The target is the kinase domain of a receptor protein serine/threonine kinase from a bilaterian animal. The site is a surface of strands and adjoining loops, with a helix at its edge, and it offers aromatic and aliphatic side chains alongside polar ones. The binder is an antibody Fv. Every structure and binding outcome described here comes from prediction rather than experiment.

Target sequence: MYWLCRRYRYTSLVSIQTSEPSLLTTPLTPTANDFQPLQLIEIKARGRFGAVWKAQWRNQCVACKVFPLQDRQSWISEHEIYNLPNMQHENVLQFLGTEKRGEGLDTTFWLITEFHQRGSLYDYLKANLVSWNSLCLIAESMVRGLAFLHEPSGSKPPIAHRDFKSKNVLLMNDTTACIADFGLAIKFDPGKKLCENHGQVS

Starting antibody: VH: QVQLVQSGAEVKKPGASVKVSCKASGYDFIDYDMVWVRQAPGQGLEWMGDLIIQSSKPFYSENFKGRVTMTRDTSTSTVYMELSSLRSEDTAVYYCARAPFLSMLLEHWGQGTLVTVSS VL: DIQMTQSPSSLSASVGDRVTITCQASQDITKKLSWYQQKPGKAPKLLIYYADKLADGVPSRFSGSGSGQDYTLTISSLQPEDFATYYCLQYYDTQVTFGQGTKLEIK

Backbone model:
């Protein structure tokens, strides 16, 4: 079973293979069984690294980003950002945890977050009309999230997202959004400078 | 090898708060969730909430929402449950229990902490 | 909330007896049910998860079954150390609930 990278931010594969749903549930799940806490339902997006699944946890949904073995470093990088201290903010996607599943070449690396049914802002705006007032409130919430990432807070360093776009912003409700996809994000350690020369003024 | 050692018994007056600690050892603390369950004298078990240790994300029972806070300190491998606005019916043994990530399989339990609320 | 109703509330049985305890959920919980044993003065012990999977170190005389709303814990040959209170737990809903318990007394 191959991951279909047709539309990396939208819709399940169900619309293409409605008569063969079992083929959509097989790949990259390392021998998932019925008693595991997470049950993968459908692929929602395929990104630069890994694919995002809608998954069932208890009677609610979570998002599960599944990285194959060759993309382990991207999983480490994104996990490292979410695991920074004081990363909780209304406008930053809520991280839940990570897992490593499978063995050998079949090993997969999972990153679990809250699920937002409305999907990315990009896809939502393509399919829906949004009032000017709602769009302004959404934009304001995005800026609050970005400002939070950029500002240090306690032991949280400043963070540059480096891929901030409507495709990486998830719509939570009619007026609020959260920033997602930290695969290219970098942190700025305290005391380090982007300009390394102490005797120079730029 | 896995141990969950809870703080000692407490006696509180109505309206006060209590904070029970649960110190974990013998395993990789970040890889598991912590669940709080209580049992009033002569009564059954009651789920209070769970804390996903990796993210510090809590999920609270609606019966306690607004009065319960669950936190953790990864540097000491310790989880805390704080219950505020105590009433006499909060008299119970409070247990912490460890579960694999998201599983609710409560394989290891602390020894329990008796909290007595009396005037 | 999902209500979990255990039957019976208590029972007495002799060593060697086959004992059955039931747990009924107020809705389908898709086998997301576990069974716990608790002896007086002790913390609970996990016996069964996912309705019918035996936890590590649990004697094979314990078994679980069921689906949908109706679940059963069976002890095939009761031993003296099985005197305890038994609880079911549903973990299907984000609001997790225990059954009220079944007290098993040895005659």

Numbering runs sequentially along each chain. Antibody residues are marked VH or VL, and unmarked residues belong to the target. At the outset, the VH loops lie across Trp57 and the stretch from Gln94 to Glu99, while VL meets Phe35 and the turn at Arg58 and Asn59. Each mutant is made from, and compared with, the best design so far, called the template.

The first mutant combines VL Tyr49Phe and VL Thr94Ile. The framework tyrosine rests against Phe35, while the CDR-L3 threonine touches Arg58 and Gln60 and hydrogen-bonds through its backbone to Arg58 and Asn59. The pair is predicted to be very helpful and becomes the template. VL Phe49 only grazes Phe35, but VL Ile94 now reaches Trp57 while still contacting Arg58 and Gln60. Added nonpolar contact with the indole ring is a plausible source of the gain, although the substitutions are not separated here.

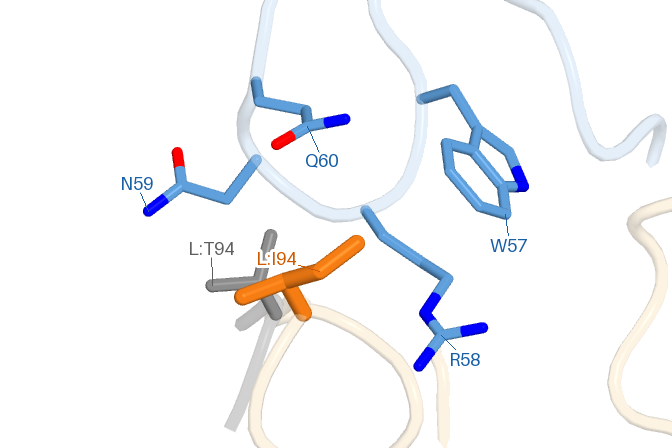
VL Thr94Ile beside Trp57, Arg58, Asn59 and Gln60, with the old side chain gray, the new one orange and target residues blue. Each close-up shows one of several predicted models, with close polar atoms joined by dashes; the description keeps to bonds found in a majority of the models.

Next come VH Phe101Leu and VL Tyr92Met. The CDR-H3 phenylalanine covers Leu96, Gly97, Glu99 and Ile112, and the tyrosine lies against Asn59 and hydrogen-bonds to it. Prediction finds the combination very harmful, with no reliable binding arrangement. Each substitution exchanges a flat ring for a flexible aliphatic chain, which may cover its patch less well.

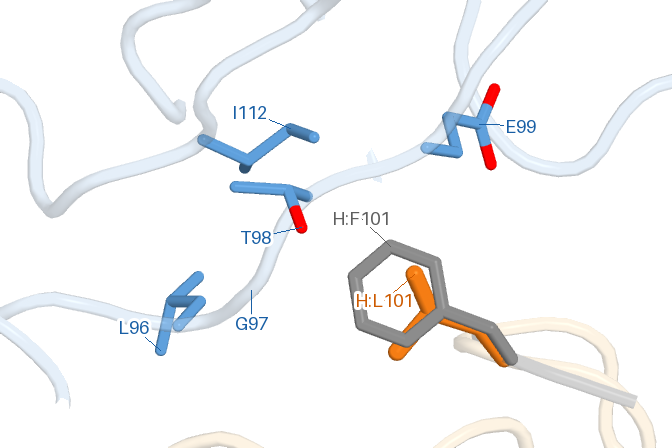
VH Phe101Leu overlaid on the template's pose, near Leu96, Gly97, Glu99 and Ile112.

VH Asp50Arg is paired with VH Ser56Gly, both in CDR-H2. The aspartate forms a salt bridge with Arg58, whereas the serine just brushes Gln88. This mutant is predicted to be severely harmful, and its placement becomes uncertain. Setting one arginine against another probably causes repulsion, and glycine may also loosen the loop.

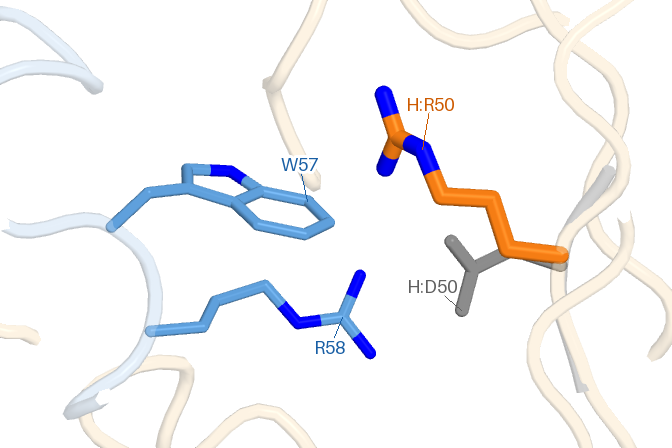
VH Asp50Arg overlaid on the template's pose, near Trp57 and Arg58.

Another mutant carries VH Ser56Asp and VH Leu102Gln. Unlike the peripheral serine, the leucine nestles among Pro37, Leu38 and Trp57, with a backbone hydrogen bond to the tryptophan. A strongly harmful effect is predicted, and no dependable complex emerges. A polar amide likely suits this greasy hollow poorly, though the added charge could contribute.

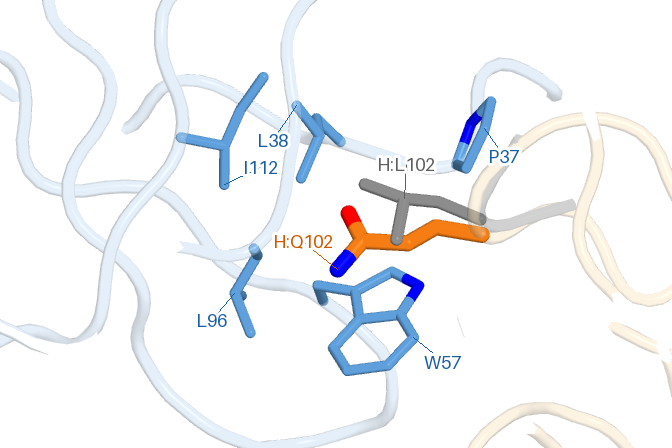
VH Leu102Gln overlaid on the template's pose, near Pro37, Leu38 and Trp57.

VH Leu102Tyr changes the same leucine, together with VH Ser55Ala. That serine sits against Phe95 and Leu96 and hydrogen-bonds to the Leu96 backbone. These substitutions are predicted to be very harmful, leaving the antibody without a convincing position. Alanine has no hydroxyl to offer the backbone, and tyrosine may be too large and polar for the leucine's place.

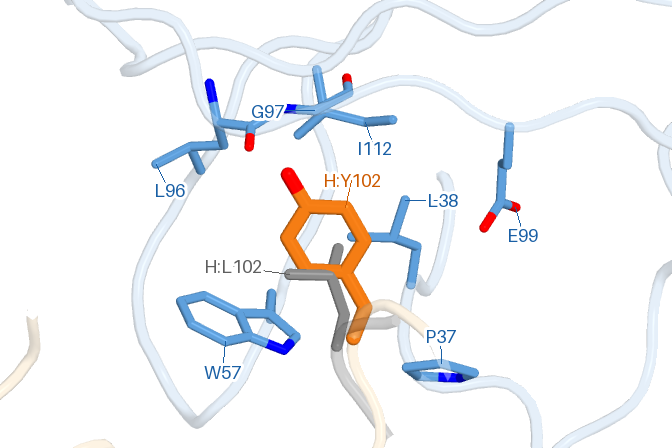
VH Leu102Tyr overlaid on the template's pose, near Pro37, Leu38, Trp57 and Leu96.

In CDR-H3, VH Phe101Tyr accompanies VH Ser103Arg. The phenylalanine lies over the patch around Leu96 and Ile112, and the serine makes only glancing contact with Pro37. The predicted result is highly harmful, with no trustworthy model of the complex. The ring's site may lack room for a hydroxyl, or the long, charged arginine may crowd the neighboring loop.

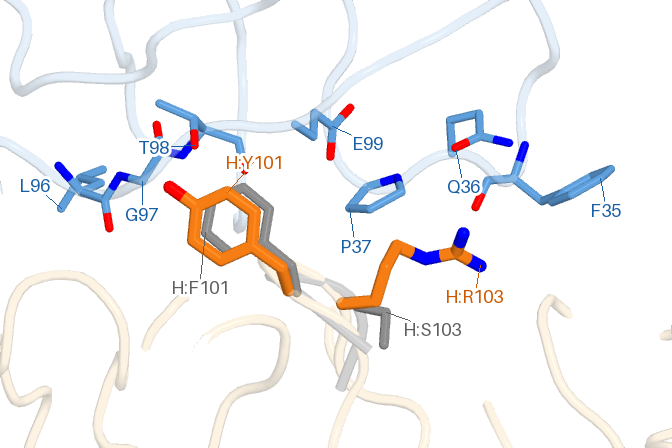
VH Phe101Tyr and VH Ser103Arg overlaid on the template's pose, near Phe35, Pro37, Leu96 and Glu99.

VH Ser55Asp is tried with VL Tyr50Leu. The serine bonds to the Leu96 backbone, while the tyrosine leans on Asp34 and Phe35 and bonds to the Asp34 backbone. Together they are predicted to be very harmful, and the binding geometry is unresolved. Aspartate would bring a charge close to the main chain, and leucine gives up both ring and hydroxyl; either could be responsible.

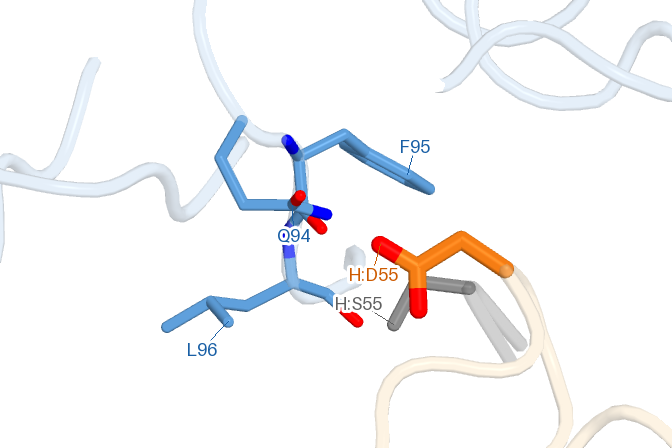
VH Ser55Asp overlaid on the template's pose, near Gln94, Phe95 and Leu96.

Two lysines change in VH Lys57Phe and VL Lys32Gln. The first lies along Gln94 and Leu96, and the second skims Asp34 and Gln39. This mutant is predicted to be helpful and takes over as the template. VH Phe57 keeps the lysine's partners, and VL Gln32 lightly touches Pro37. Some contacts of VH Leu102 and VL Tyr50 recede, while VL Asp93 gains a hydrogen bond to Asn59. An uncharged, hydrophobic neighbor may suit Leu96 better, but the contacts do not clearly explain the gain.

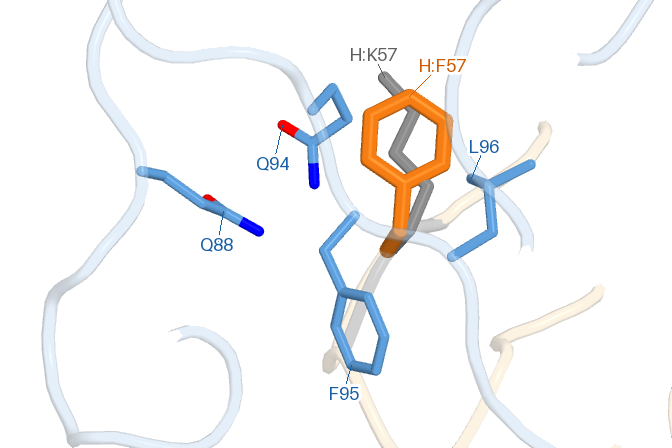
VH Lys57Phe beside Gln88, Gln94, Phe95 and Leu96.

VH Phe57Leu then alters that new ring on Gln94 and Leu96, along with VL Val96Thr, whose valine scarcely reaches Arg58. Prediction rates the pair as helpful, and both are carried into the template. VH Leu57 retains the same partners, and VL Thr96 hydrogen-bonds to Arg58. The antibody shifts, so that the backbones of VL Tyr91 and VL Asp93 also bond to Arg58, although a backbone bond from VL Ile94 is lost. Threonine adds a hydroxyl with little change in shape, and the richer polar setting for the arginine may account for the improvement.

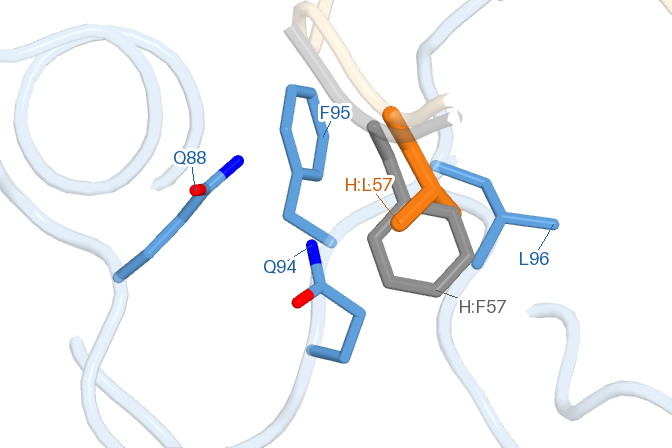
VH Phe57Leu beside Gln88, Gln94, Phe95 and Leu96.

VH Ser55Tyr comes with VH Leu57Ile. In the template, the serine hydrogen-bonds to Gln88 and to the backbone of Phe95 and Leu96, and the leucine contacts Gln94 and Leu96. The mutant is predicted to be very harmful. VH Tyr55 reaches His79 and Asn83 but forfeits the serine's bonds, VH Ile57 leaves Gln94, and nearby VH Gln54 loses its hydrogen bonds to Thr98. The bulky ring probably pries the loop off the strand, a cost its new contacts do not repay.

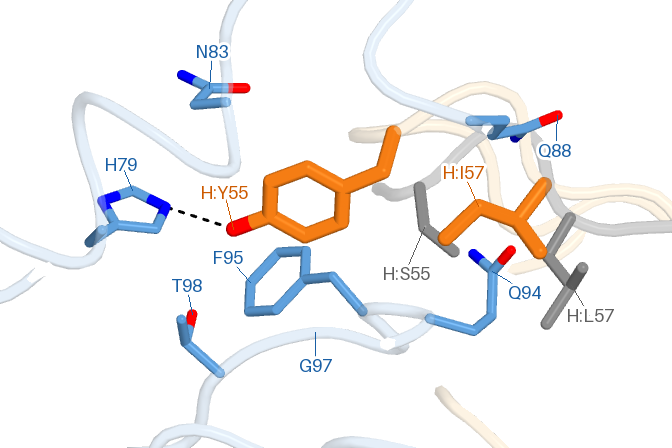
VH Ser55Tyr and VH Leu57Ile near His79, Asn83, Gln94, Phe95 and Thr98.

In VH Phe59Leu with VL Asp93Met, the original phenylalanine rests on Trp57, and the aspartate hydrogen-bonds to Asn59 and, through its backbone, to Arg58. The effect is predicted to be strongly harmful. VH Leu59 still meets Trp57, but VL Met93 touches Asn59 without bonding to it, and VL Tyr92 withdraws from Arg58. Reduced aromatic contact and the loss of a carboxylate near the arginine are both plausible causes.

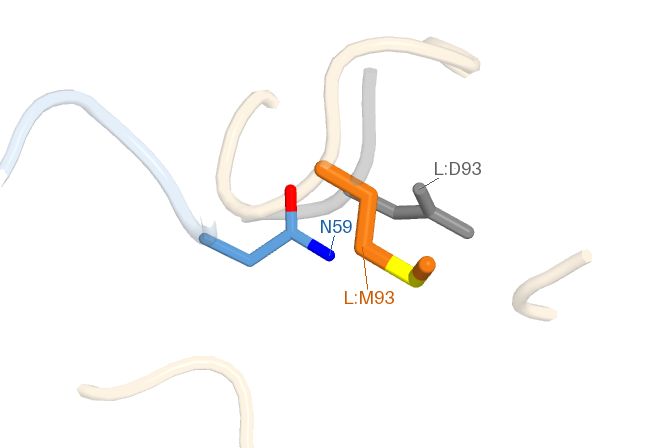
VL Asp93Met beside Asn59.

VH Asp50Gln is combined with VL Ile94Val. The aspartate now sits only at the fringe of Arg58, while the isoleucine contacts Trp57, Arg58 and Gln60. These changes are predicted to be harmless but bring no clear gain, so the template stands. VH Gln50 hydrogen-bonds to Arg58, whereas VL Asp93 and VL Thr96 cease to, and VL Val94 stays on Trp57 and Gln60. The arginine appears to trade partners while the nonpolar contact with the tryptophan survives.

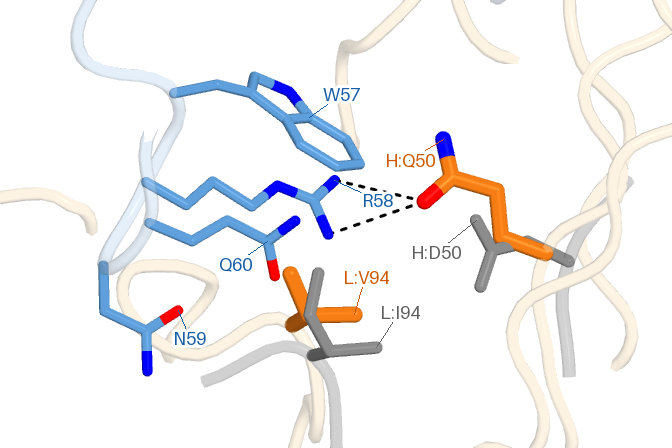
VL Ile94Val and VH Asp50Gln near Trp57, Arg58, Asn59 and Gln60.

VH Ser55Leu and VL Tyr92Thr replace the serine bonded to the Phe95–Leu96 backbone and the tyrosine lying against Arg58 and Asn59. A very harmful outcome is predicted. The antibody is modelled in a different place, with VH Leu55 on Leu121 and VL Thr92 near the target's amino terminus. Changing both contacts at once presumably undermines the original fit.

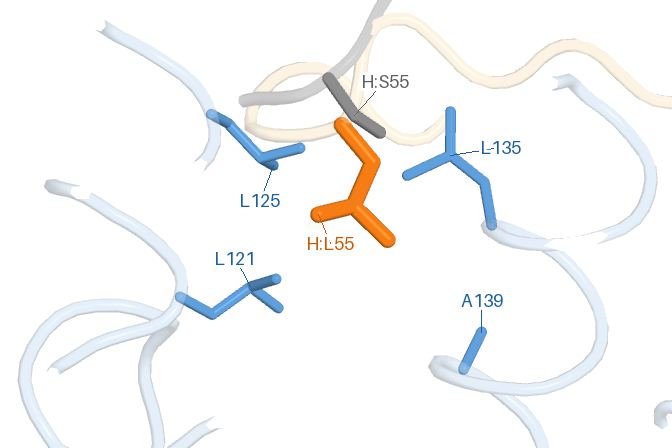
VH Ser55Leu near Leu121, Leu125, Leu135 and Ala139, with the template overlaid on the mutant's pose.

VH Met104Phe is paired with the reversion VL Phe49Tyr. The methionine hardly touches Arg58, and the phenylalanine lies against Phe35. The pair is predicted to be essentially neutral and is not kept. VH Phe104 settles against Arg58, while VL Tyr49 retains Phe35 and bonds to the Asn33 backbone. Either ring seems acceptable at VL 49, which suggests that VL Thr94Ile drove the first gain.

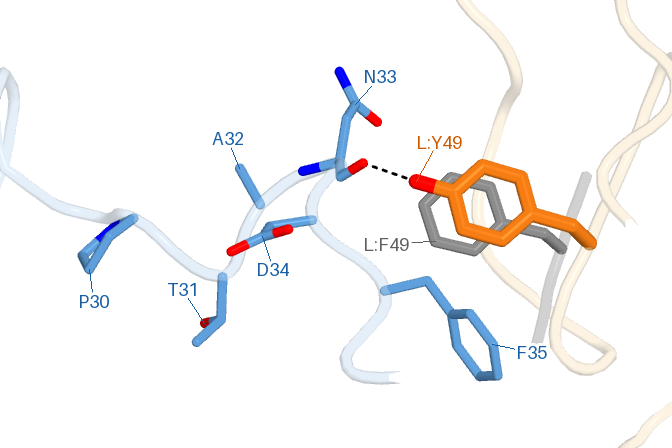
VL Phe49Tyr beside Asn33, Asp34 and Phe35.

The best design therefore carries VH Lys57Leu and VL Lys32Gln, Tyr49Phe, Thr94Ile and Val96Thr. It has a confidently modelled interface and is predicted to bind far better than the starting antibody.

Final antibody: VH: QVQLVQSGAEVKKPGASVKVSCKASGYDFIDYDMVWVRQAPGQGLEWMGDLIIQSSLPFYSENFKGRVTMTRDTSTSTVYMELSSLRSEDTAVYYCARAPFLSMLLEHWGQGTLVTVSS VL: DIQMTQSPSSLSASVGDRVTITCQASQDITKQLSWYQQKPGKAPKLLIFYADKLADGVPSRFSGSGSGQDYTLTISSLQPEDFATYYCLQYYDIQTTFGQGTKLEIK

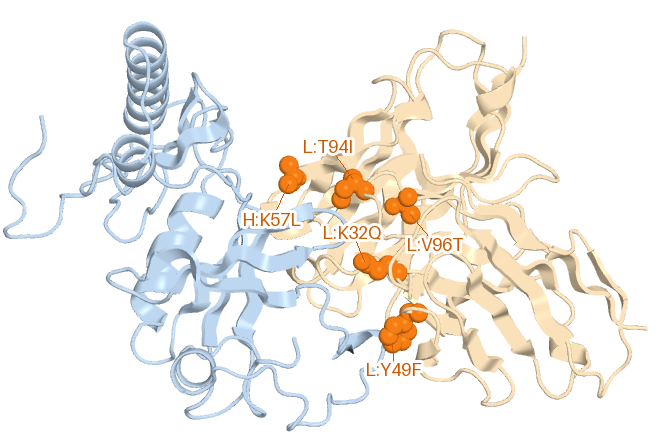
The final complex, with the target pale blue, the antibody pale orange and side chains that differ from the start shown as orange spheres.

Because every mutant changes two positions, the preferences of individual residues remain inferences. The predictions favor nonpolar cover for Leu96, Ile112 and Trp57, supplied by phenylalanines at VH 59 and 101, leucines at VH 57 and 102, and isoleucine or valine at VL 94. They favor a small serine at VH 55, which, with VH Gln54, hydrogen-bonds along the target's main chain, and aromatic rings at VL 49 and 50 against Phe35. The Arg58–Asn59 turn is best served by VL Tyr92, VL Asp93 and VL Thr96, with an acid or amide at VH 50. The changes they disfavor are a positive charge facing Arg58, any of the tested replacements for VH Ser55, added polarity or bulk at VH 101 and 102, and loss of the rings at VH 59, VH 101, VL 50 and VL 92.